# Editing a minibinder against an Oleiphilus acyltransferase

Our target is an acyltransferase from an unclassified Oleiphilus, possibly just one domain of it.

Target sequence: MNLLSIDHKKTIKLTITVMRRVCYFPFKFFAFVNFSIRKTLFGSGNALNYLTQIDAEGVIFILCAYGAKIGKNCDIQPGITFHNCKNFKNLLIGNNCHIGKGCFFDLRDSVTVEDNVVISMYSKFVTHIDMTKSVLSDEFPAASAGIRIGSDSYLGIGSTVLMGVELGSKVLVGANSLVNVSVPSNSRVAGTPCKAILSKNTNESL

Starting binder: SEIAEMLRDGFQSPEEIGAIALAEALRDLRRRVAGSSSGARAAMARLVRLFVRFLRLQGFSPEKTERLRRFVES

Backbone model:
């Protein structure tokens, strides 16, 4: 492929990108209006359900418009769901994060994700417990607590993080793990409930 | 025209061009509802306020936001 052919393809791609941004701007406005109307007239649950029907750029905009803090250079995949919130002030995401498809965020309390965190698909963040309709509520009263994921950490596909957990920096969480306790920096954990993985054996997989 | 003036006055990014197109559509809608019920006019006024808030949240300067608002209401 010669130099002129490469330049021609780059020009076409740039033109398409510009046209997409121009045309998308009105759609972003209509998504914002729809969410705002749903939130005001039909309740937060209706508005939150609407977020599952729009693209990632629209979701990020609406999250930030209603209080979320999301840093630069984040890759936030579609299909992410938010529950137990009337606004997004409880969602804090740092710079250069990846949040995989289908993640679940219970925002009854805060979820804080520091910089350079990779959260794989279908991970779940549960910030509250409420057994009120069960006799168990006598023993386990309703509670909520925040979650924090330290910088440079990795959460494997389908991992679950429970209320009050603080992961340190550079933590590796294996696939399908239940993180029910705080984990210090530089740890590698996996399992249900999660247990430390012997990090000195380089042949051990996660 | 007023659109040409906005383009000359620094509305150049894709988002700014998209905002002009959106403002034109909103102006057409406002003009169509101008002779309608007070409820329709009130709903239009709320839509314009949402447009202004949307522009500010997109990072438009106060000057560009006001320019687009005036265009919608012209």
């Amino acid at each position: 492929m010669n130099l002129l052919s490469i330049d021609h393809k780059k020009t076409i791609k740039l033109t398409i990108t510009v046209m997409r941004r121009v045309c998308y701007f009105p759609f972003k406005f209509f998504a914002f209006v729809n969410f705002s109307i749903r939130k005001t007239l039909f309740g937060s649950g209706n508005a939150l359900n609407y977020l599952t029907q729009i693209d990632a750029e629209g979701v990020i905009f609406i999250l930030c418009a209603y209080g979320a803090k999301i840093g630069k250079n984040c890759d936030i995949q579609p299909g992410i769901t938010f529950h137990n919130c009337k606004n997004f002030k409880n969602l804090l995401i740092g710079n250069n994060c990846h949040i995989g498809k289908g993640c679940f965020f219970d925002l009854r309390d805060s979820v804080t994700v520091e910089d350079n965190v990779v959260i794989s698909m279908y991970s779940k963040f549960v910030t509250h417990i409420d057994m009120t309709k069960s006799v168990l509520s006598d023993e386990f009263p309703a509670a909520s607590a925040g979650i924090r994921i330290g910088s440079d950490s990795y959460l494997g596909i389908g991992s679950t993080v429970l209320m009050g957990v603080e992961l340190g920096s550079k933590v590796l969480v294996g696939a399908n793990s239940l993180v029910n306790v705080s984990v210090p920096s530089n740890s590698r954990v996996a399992g249900t409930p999660c247990k430390a993985i012997l990090s000195k054996n380089t042949n051990e997989s996660l | 025209s007023e659109i040409a003036e906005m383009l000359r006055d620094g509305f150049q990014s894709p988002e700014e061009i998209g905002a002009i197109a959106l403002a034109e559509a909103l102006r057409d809608l406002r003009r169509r509802v101008a002779g309608s019920s007070s409820g329709a006019r009130a709903a239009m006024a709320r839509l314009v306020r949402l447009f202004v808030r949307f522009l500010r949240l997109q990072g438009f300067s106060p000057e560009k936001t006001e320019r687009l608002r005036r265009f919608v209401e012209s």

Every structure and change in binding described here is a computer prediction, not an experimental observation.

## The second helix and the end of the third

We begin with G18->A, in the binder's second helix, where glycine only grazes the target's V22, F25 and P26. With this edit, predicted affinity rises. Alanine rests against V22 and F25, and elsewhere a few binder contacts fade while its R53 gains a hydrogen bond to target Y66. The methyl group probably fills a small hydrophobic gap and steadies the helix. This design becomes the reference, our best so far, on which we build.

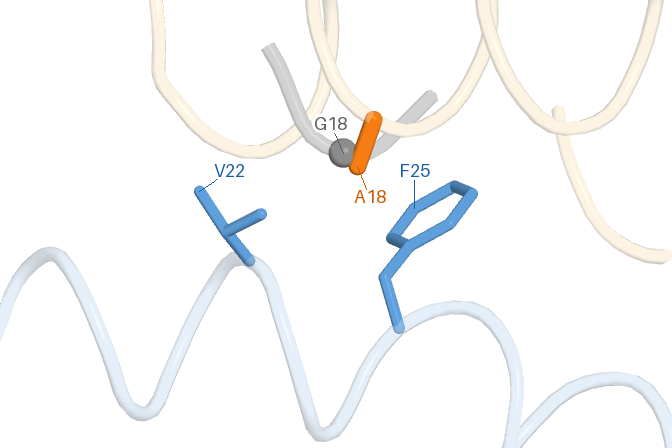
G18->A beside target V22 and F25, with the old side chain gray, the new one orange and target residues blue. Only one of the repeated predictions is pictured each time, with dashes for its possible hydrogen bonds; the text follows the consensus of the predictions, so the two can differ.

Next comes P14->N/R53->F/Q58->Y. The proline touches the target's V18 and R21, the arginine its F32 and Y66, and the glutamine its F25 and F61. Modelling suggests far poorer binding. No reliable bound arrangement emerges, so we cannot single out a cause, and the reference stays.

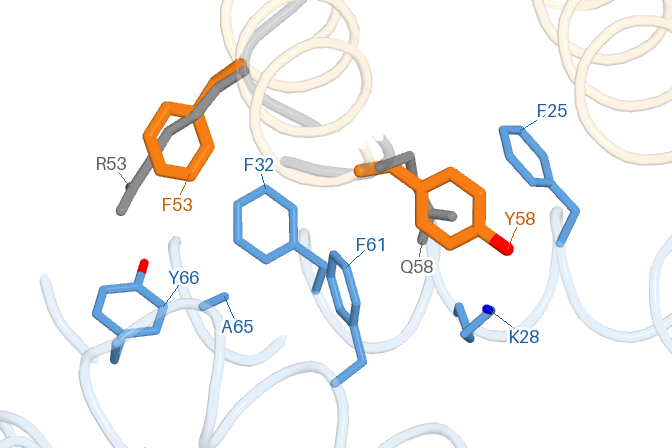
Q58->Y and R53->F, overlaid on the reference pose, near target F25, K28, F32, F61 and Y66.

Now take Q58->E alone, at that same third-helix position against target F25 and F61. The model suggests higher affinity than before. Glutamate keeps both contacts and forms a salt bridge with target K28. Since its shape is so like glutamine's, the charge is the likely benefit. We carry it forward.

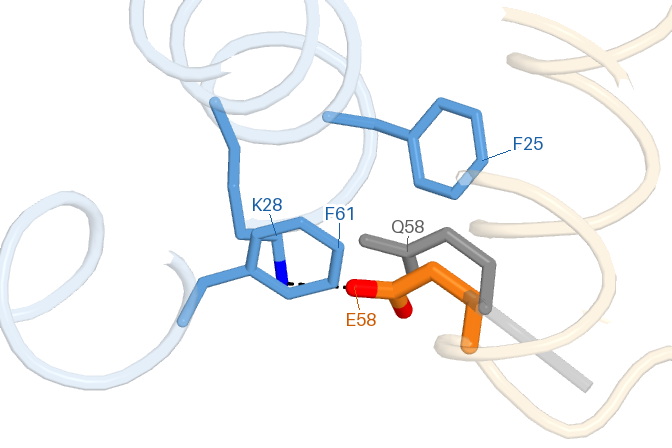
Q58->E with target F25, K28 and F61.

Then we have R30->H/L57->A/E58->D. The arginine has no lasting contact, the leucine meets target F61 and A65, and the glutamate holds that salt bridge. Together, these edits raise predicted affinity. H30 also stays clear of the target, A57 retains F61 and A65, and D58 keeps K28 and F61 while letting go of F25. Shorter side chains may fit more comfortably, but this trial cannot divide the credit. All three enter the reference.

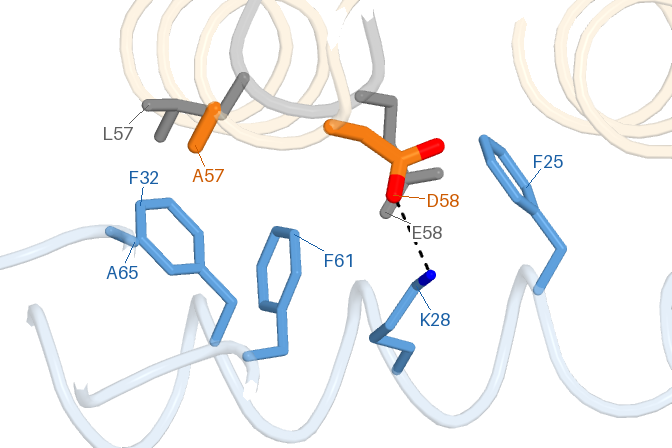
E58->D and L57->A among target F25, K28, F32, F61 and A65.

## Around the target's R21, F25 and F29

E15->F replaces a second-helix glutamate that pairs with target R21 and leans on F25. The calculation points to much poorer binding. The ring touches R21 and V22, but the salt bridge is gone, and the binder's P14 and A18 lose contacts. Hydrophobic bulk seems a poor substitute for charge here.

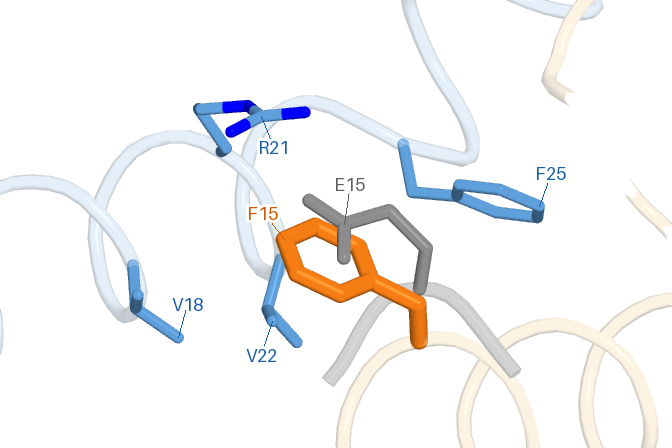
E15->F near target V18, R21, V22 and F25.

In L22->G/L26->V/D58->P, the first leucine lies against target F25 and F29, the second just brushes F29, and the aspartate pairs with K28. The model puts affinity far below the reference and finds no dependable placement. Glycine removes a hydrophobic side chain, proline removes a charge, and both can disrupt helices, but their effects are not separated here.

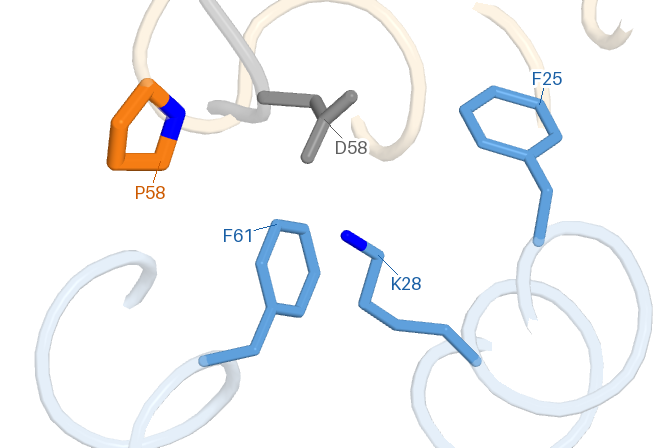
D58->P, overlaid on the reference pose, with target F25, K28 and F61.

With A18->I, we return to the alanine nestled against target V22 and F25. Predicted affinity falls sharply. Isoleucine reaches P26 as well, but the binder's P14 loses target V18. The branched side chain may be pushing this end of the helix out of place.

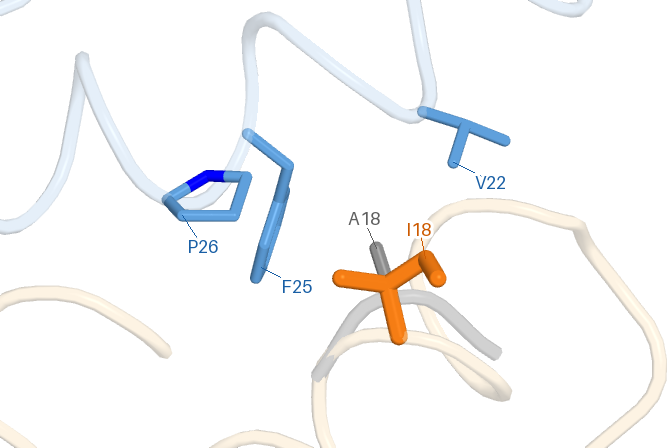
A18->I with target V22, F25 and P26.

A18->Y puts an aromatic ring at the same spot beside target V22 and F25. Modelling suggests much weaker binding. Tyrosine also reaches P26, while the binder's P14 trades target R21 for V22 and its L47 loses F29. Taken together, the variants suggest room for a methyl group and little more.

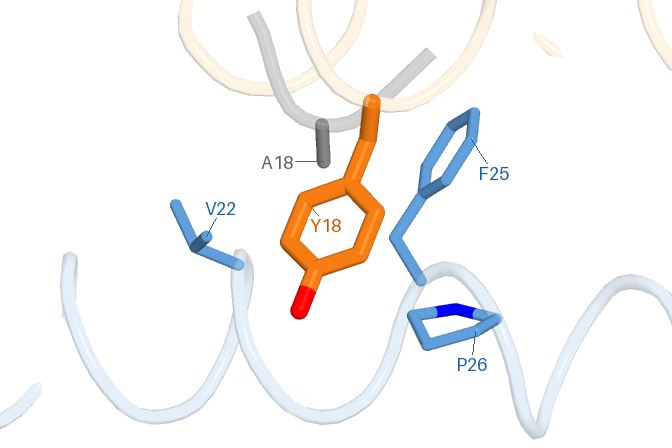
A18->Y with target V22, F25 and P26.

L26->H changes the second-helix leucine that only skims target F29. The model suggests lower affinity than before. Histidine sits more fully against F29, but the binder's L47 loses its contact with that ring. A polar group may be intruding on a hydrophobic cluster.

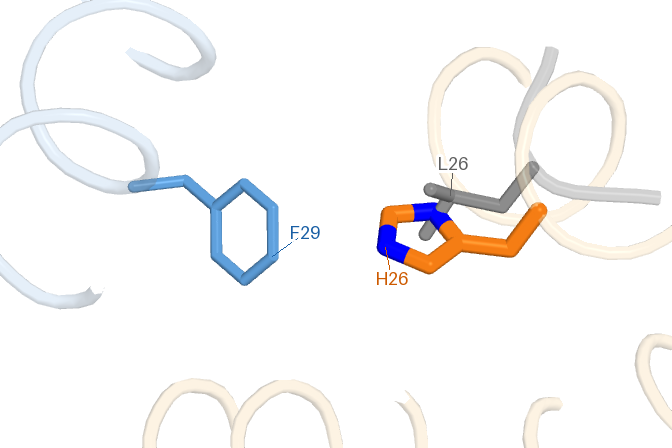
L26->H beside target F29.

## The aromatic face and its edges

Consider L22->E/F51->I/F54->I. The leucine touches target F25 and F29, the binder's F51 meets F29, and its F54 sits among F25, K28, F29, F32 and F61. Predicted affinity drops steeply, and no convincing complex forms. Adding a charge to an oily surface while removing two rings plausibly spoils the fit, though we cannot blame any one edit.

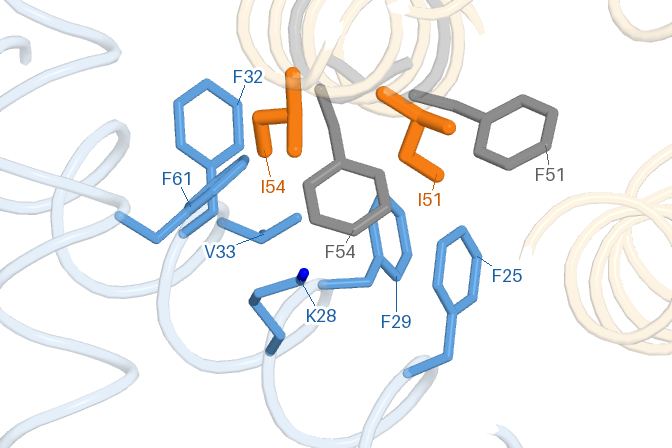
F54->I and F51->I, overlaid on the reference pose, near target F25, F29, F32 and F61.

Now R53->F appears alone. This third-helix arginine lies along target F32 and Y66, hydrogen-bonding to the latter. The calculation suggests essentially unchanged binding. Phenylalanine touches both rings without the hydrogen bond, which therefore seems replaceable. That points to P14->N, Q58->Y or the combination in the earlier trial, although the reference has since changed. We keep arginine.

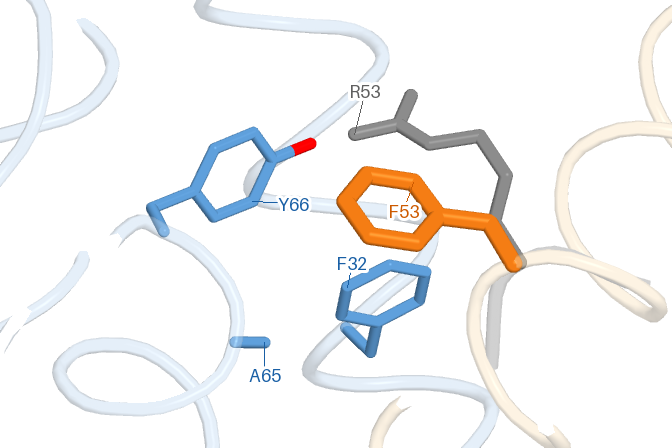
R53->F with target F32, A65 and Y66.

A19->I enlarges another second-helix alanine, this one against target F25. The model leaves affinity far lower than before. Isoleucine still touches F25, but F60, in the binder's loop, no longer does. Crowding around that shared ring is a likely explanation.

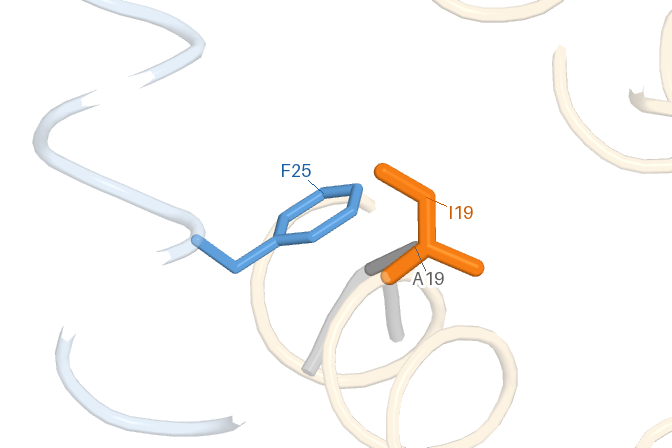
A19->I beside target F25.

L50->Q alters a third-helix leucine that contacts target F32, V33 and S36. With this edit, predicted affinity falls. Glutamine makes a hydrogen bond to S36 but gives up the leucine's packing, and the bond apparently does not repay that loss.

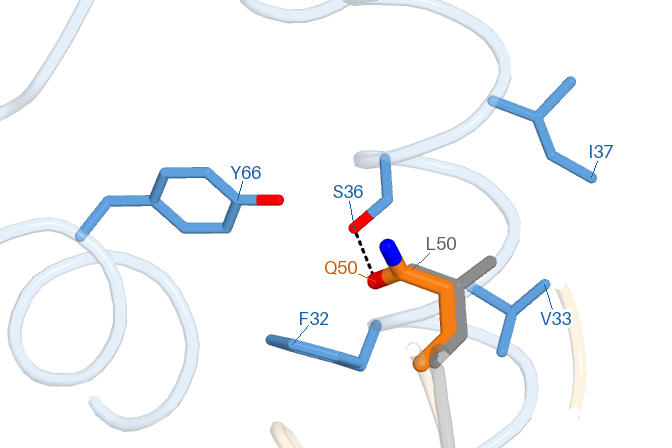
L50->Q near target F32, V33, S36, I37 and Y66.

L26->A shortens the leucine at the fringe of target F29. Modelling suggests about the same binding. Alanine makes no lasting target contact, so the leucine probably contributes little, and histidine's cost likely comes from what it introduces. The reference keeps leucine.

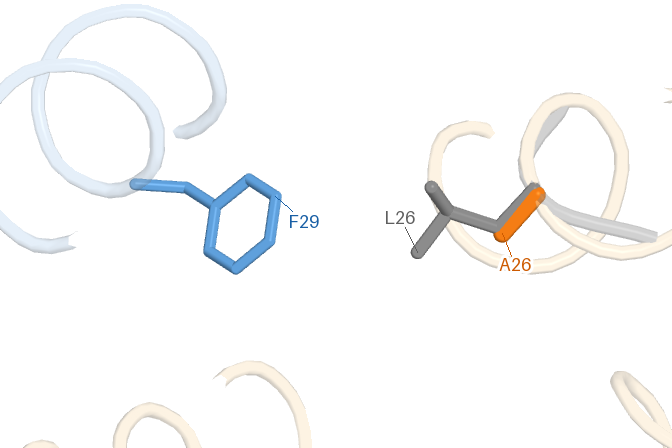
L26->A beside target F29.

F54->M exchanges the third-helix ring surrounded by target F25, K28, F29, F32 and F61. The model suggests a large loss of affinity. Methionine reaches all the same residues, although the binder's R53 loses its hydrogen bond to target Y66. The contacts alone do not explain so large a drop; a flexible chain probably fills this aromatic site less well than a flat, rigid ring.

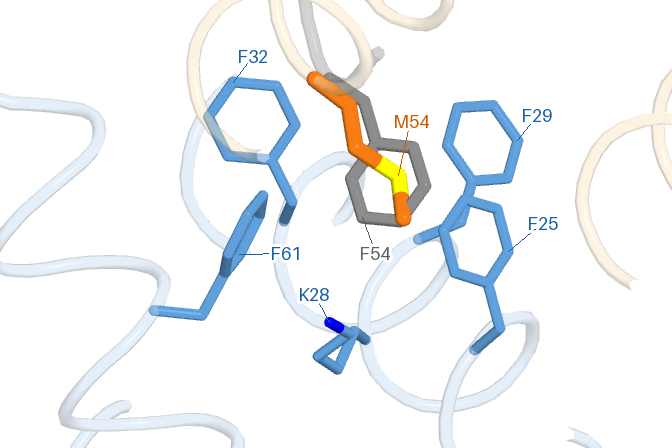
F54->M among target F25, K28, F29, F32 and F61.

F51->I, now by itself, replaces the binder's ring against target F29. Predicted affinity declines. Isoleucine still meets F29, but the binder's L47 does not, so the ring may help organize this cluster. The loss is milder than with L22->E/F51->I/F54->I, suggesting that the other edits add damage there.

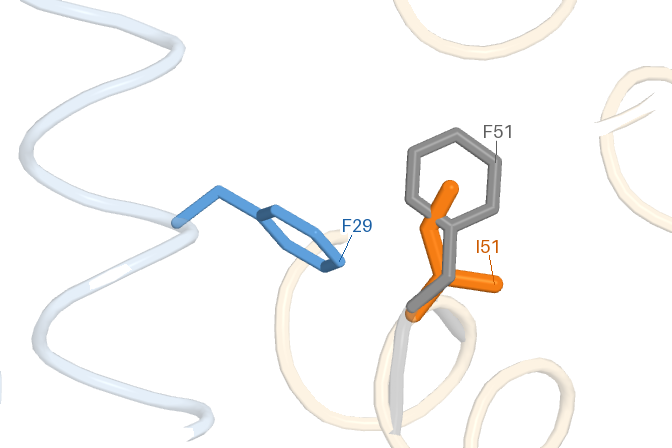
F51->I beside target F29.

## Near the two salt bridges

A57->L restores the original leucine where alanine touches target F61 and A65. The calculation suggests poorer binding. Leucine keeps both neighbors and adds F32, so more contact need not mean a better fit. The smaller residue may let the helix settle more easily, and L57->A probably contributed to the earlier three-edit gain.

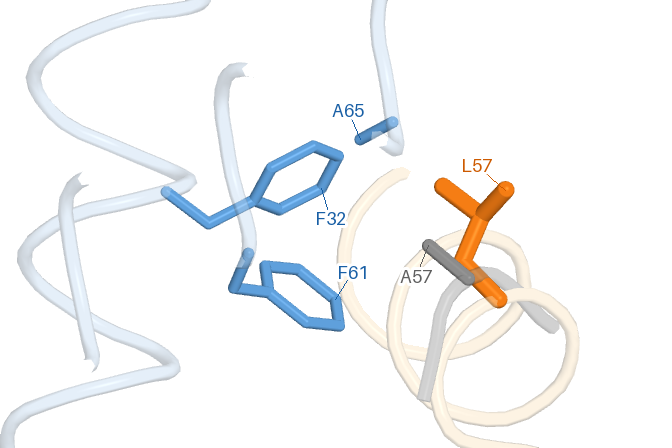
A57->L with target F32, F61 and A65.

E15->D shortens the acid that pairs with target R21 and touches F25. The model leaves affinity lower than before. Aspartate preserves both interactions, while the binder's distant L50 loses target S36. The contacts give no clear cause; glutamate's longer reach and greater preference for helices may both matter.

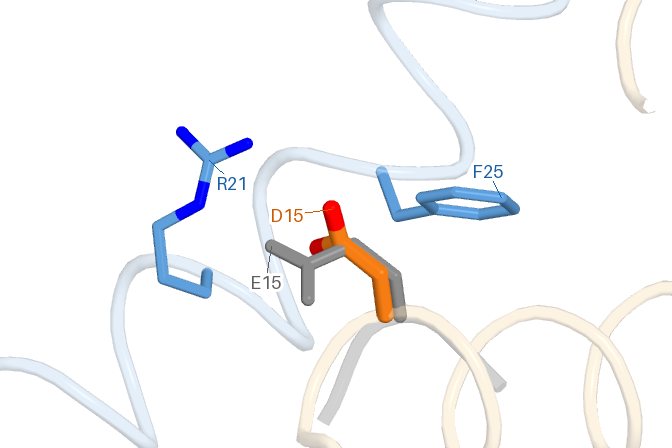
E15->D with target R21 and F25.

## What this target wants

The best design is the reference established in the fourth trial. It carries G18->A/R30->H/L57->A/Q58->D relative to the start and is predicted to bind far better, with a confidently modelled interface.

Final binder: SEIAEMLRDGFQSPEEIAAIALAEALRDLHRRVAGSSSGARAAMARLVRLFVRFLRADGFSPEKTERLRRFVES

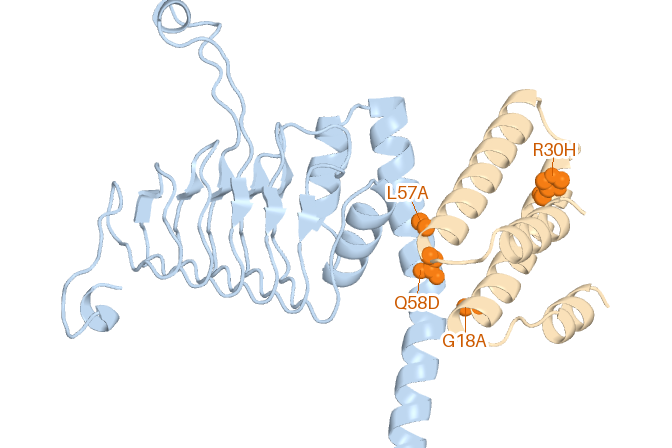
The whole final complex, with the target pale blue, the binder pale orange and side chains that differ from the start as orange spheres.

The predictions favor a close hydrophobic fit to the target's F25, F29, F32 and F61. On the binder, that means phenylalanine at 54 above all, phenylalanine at 51 and leucine at 50. The binder's P14, L22, L47 and F60 complete the surface, though none is tested alone.

They favor acids facing the target's basic residues: glutamate at binder position 15 for R21, and aspartate or glutamate at 58 for K28. Binder positions 18, 19 and 57 do best with alanine. There is more freedom at 53, which accepts arginine or phenylalanine, and at 26, which accepts leucine or alanine.

What the predictions discourage is extra bulk at those three alanine sites, polar side chains at 26 or 50, loss of the rings at 51 and 54, and shortening or removing the acid at 15.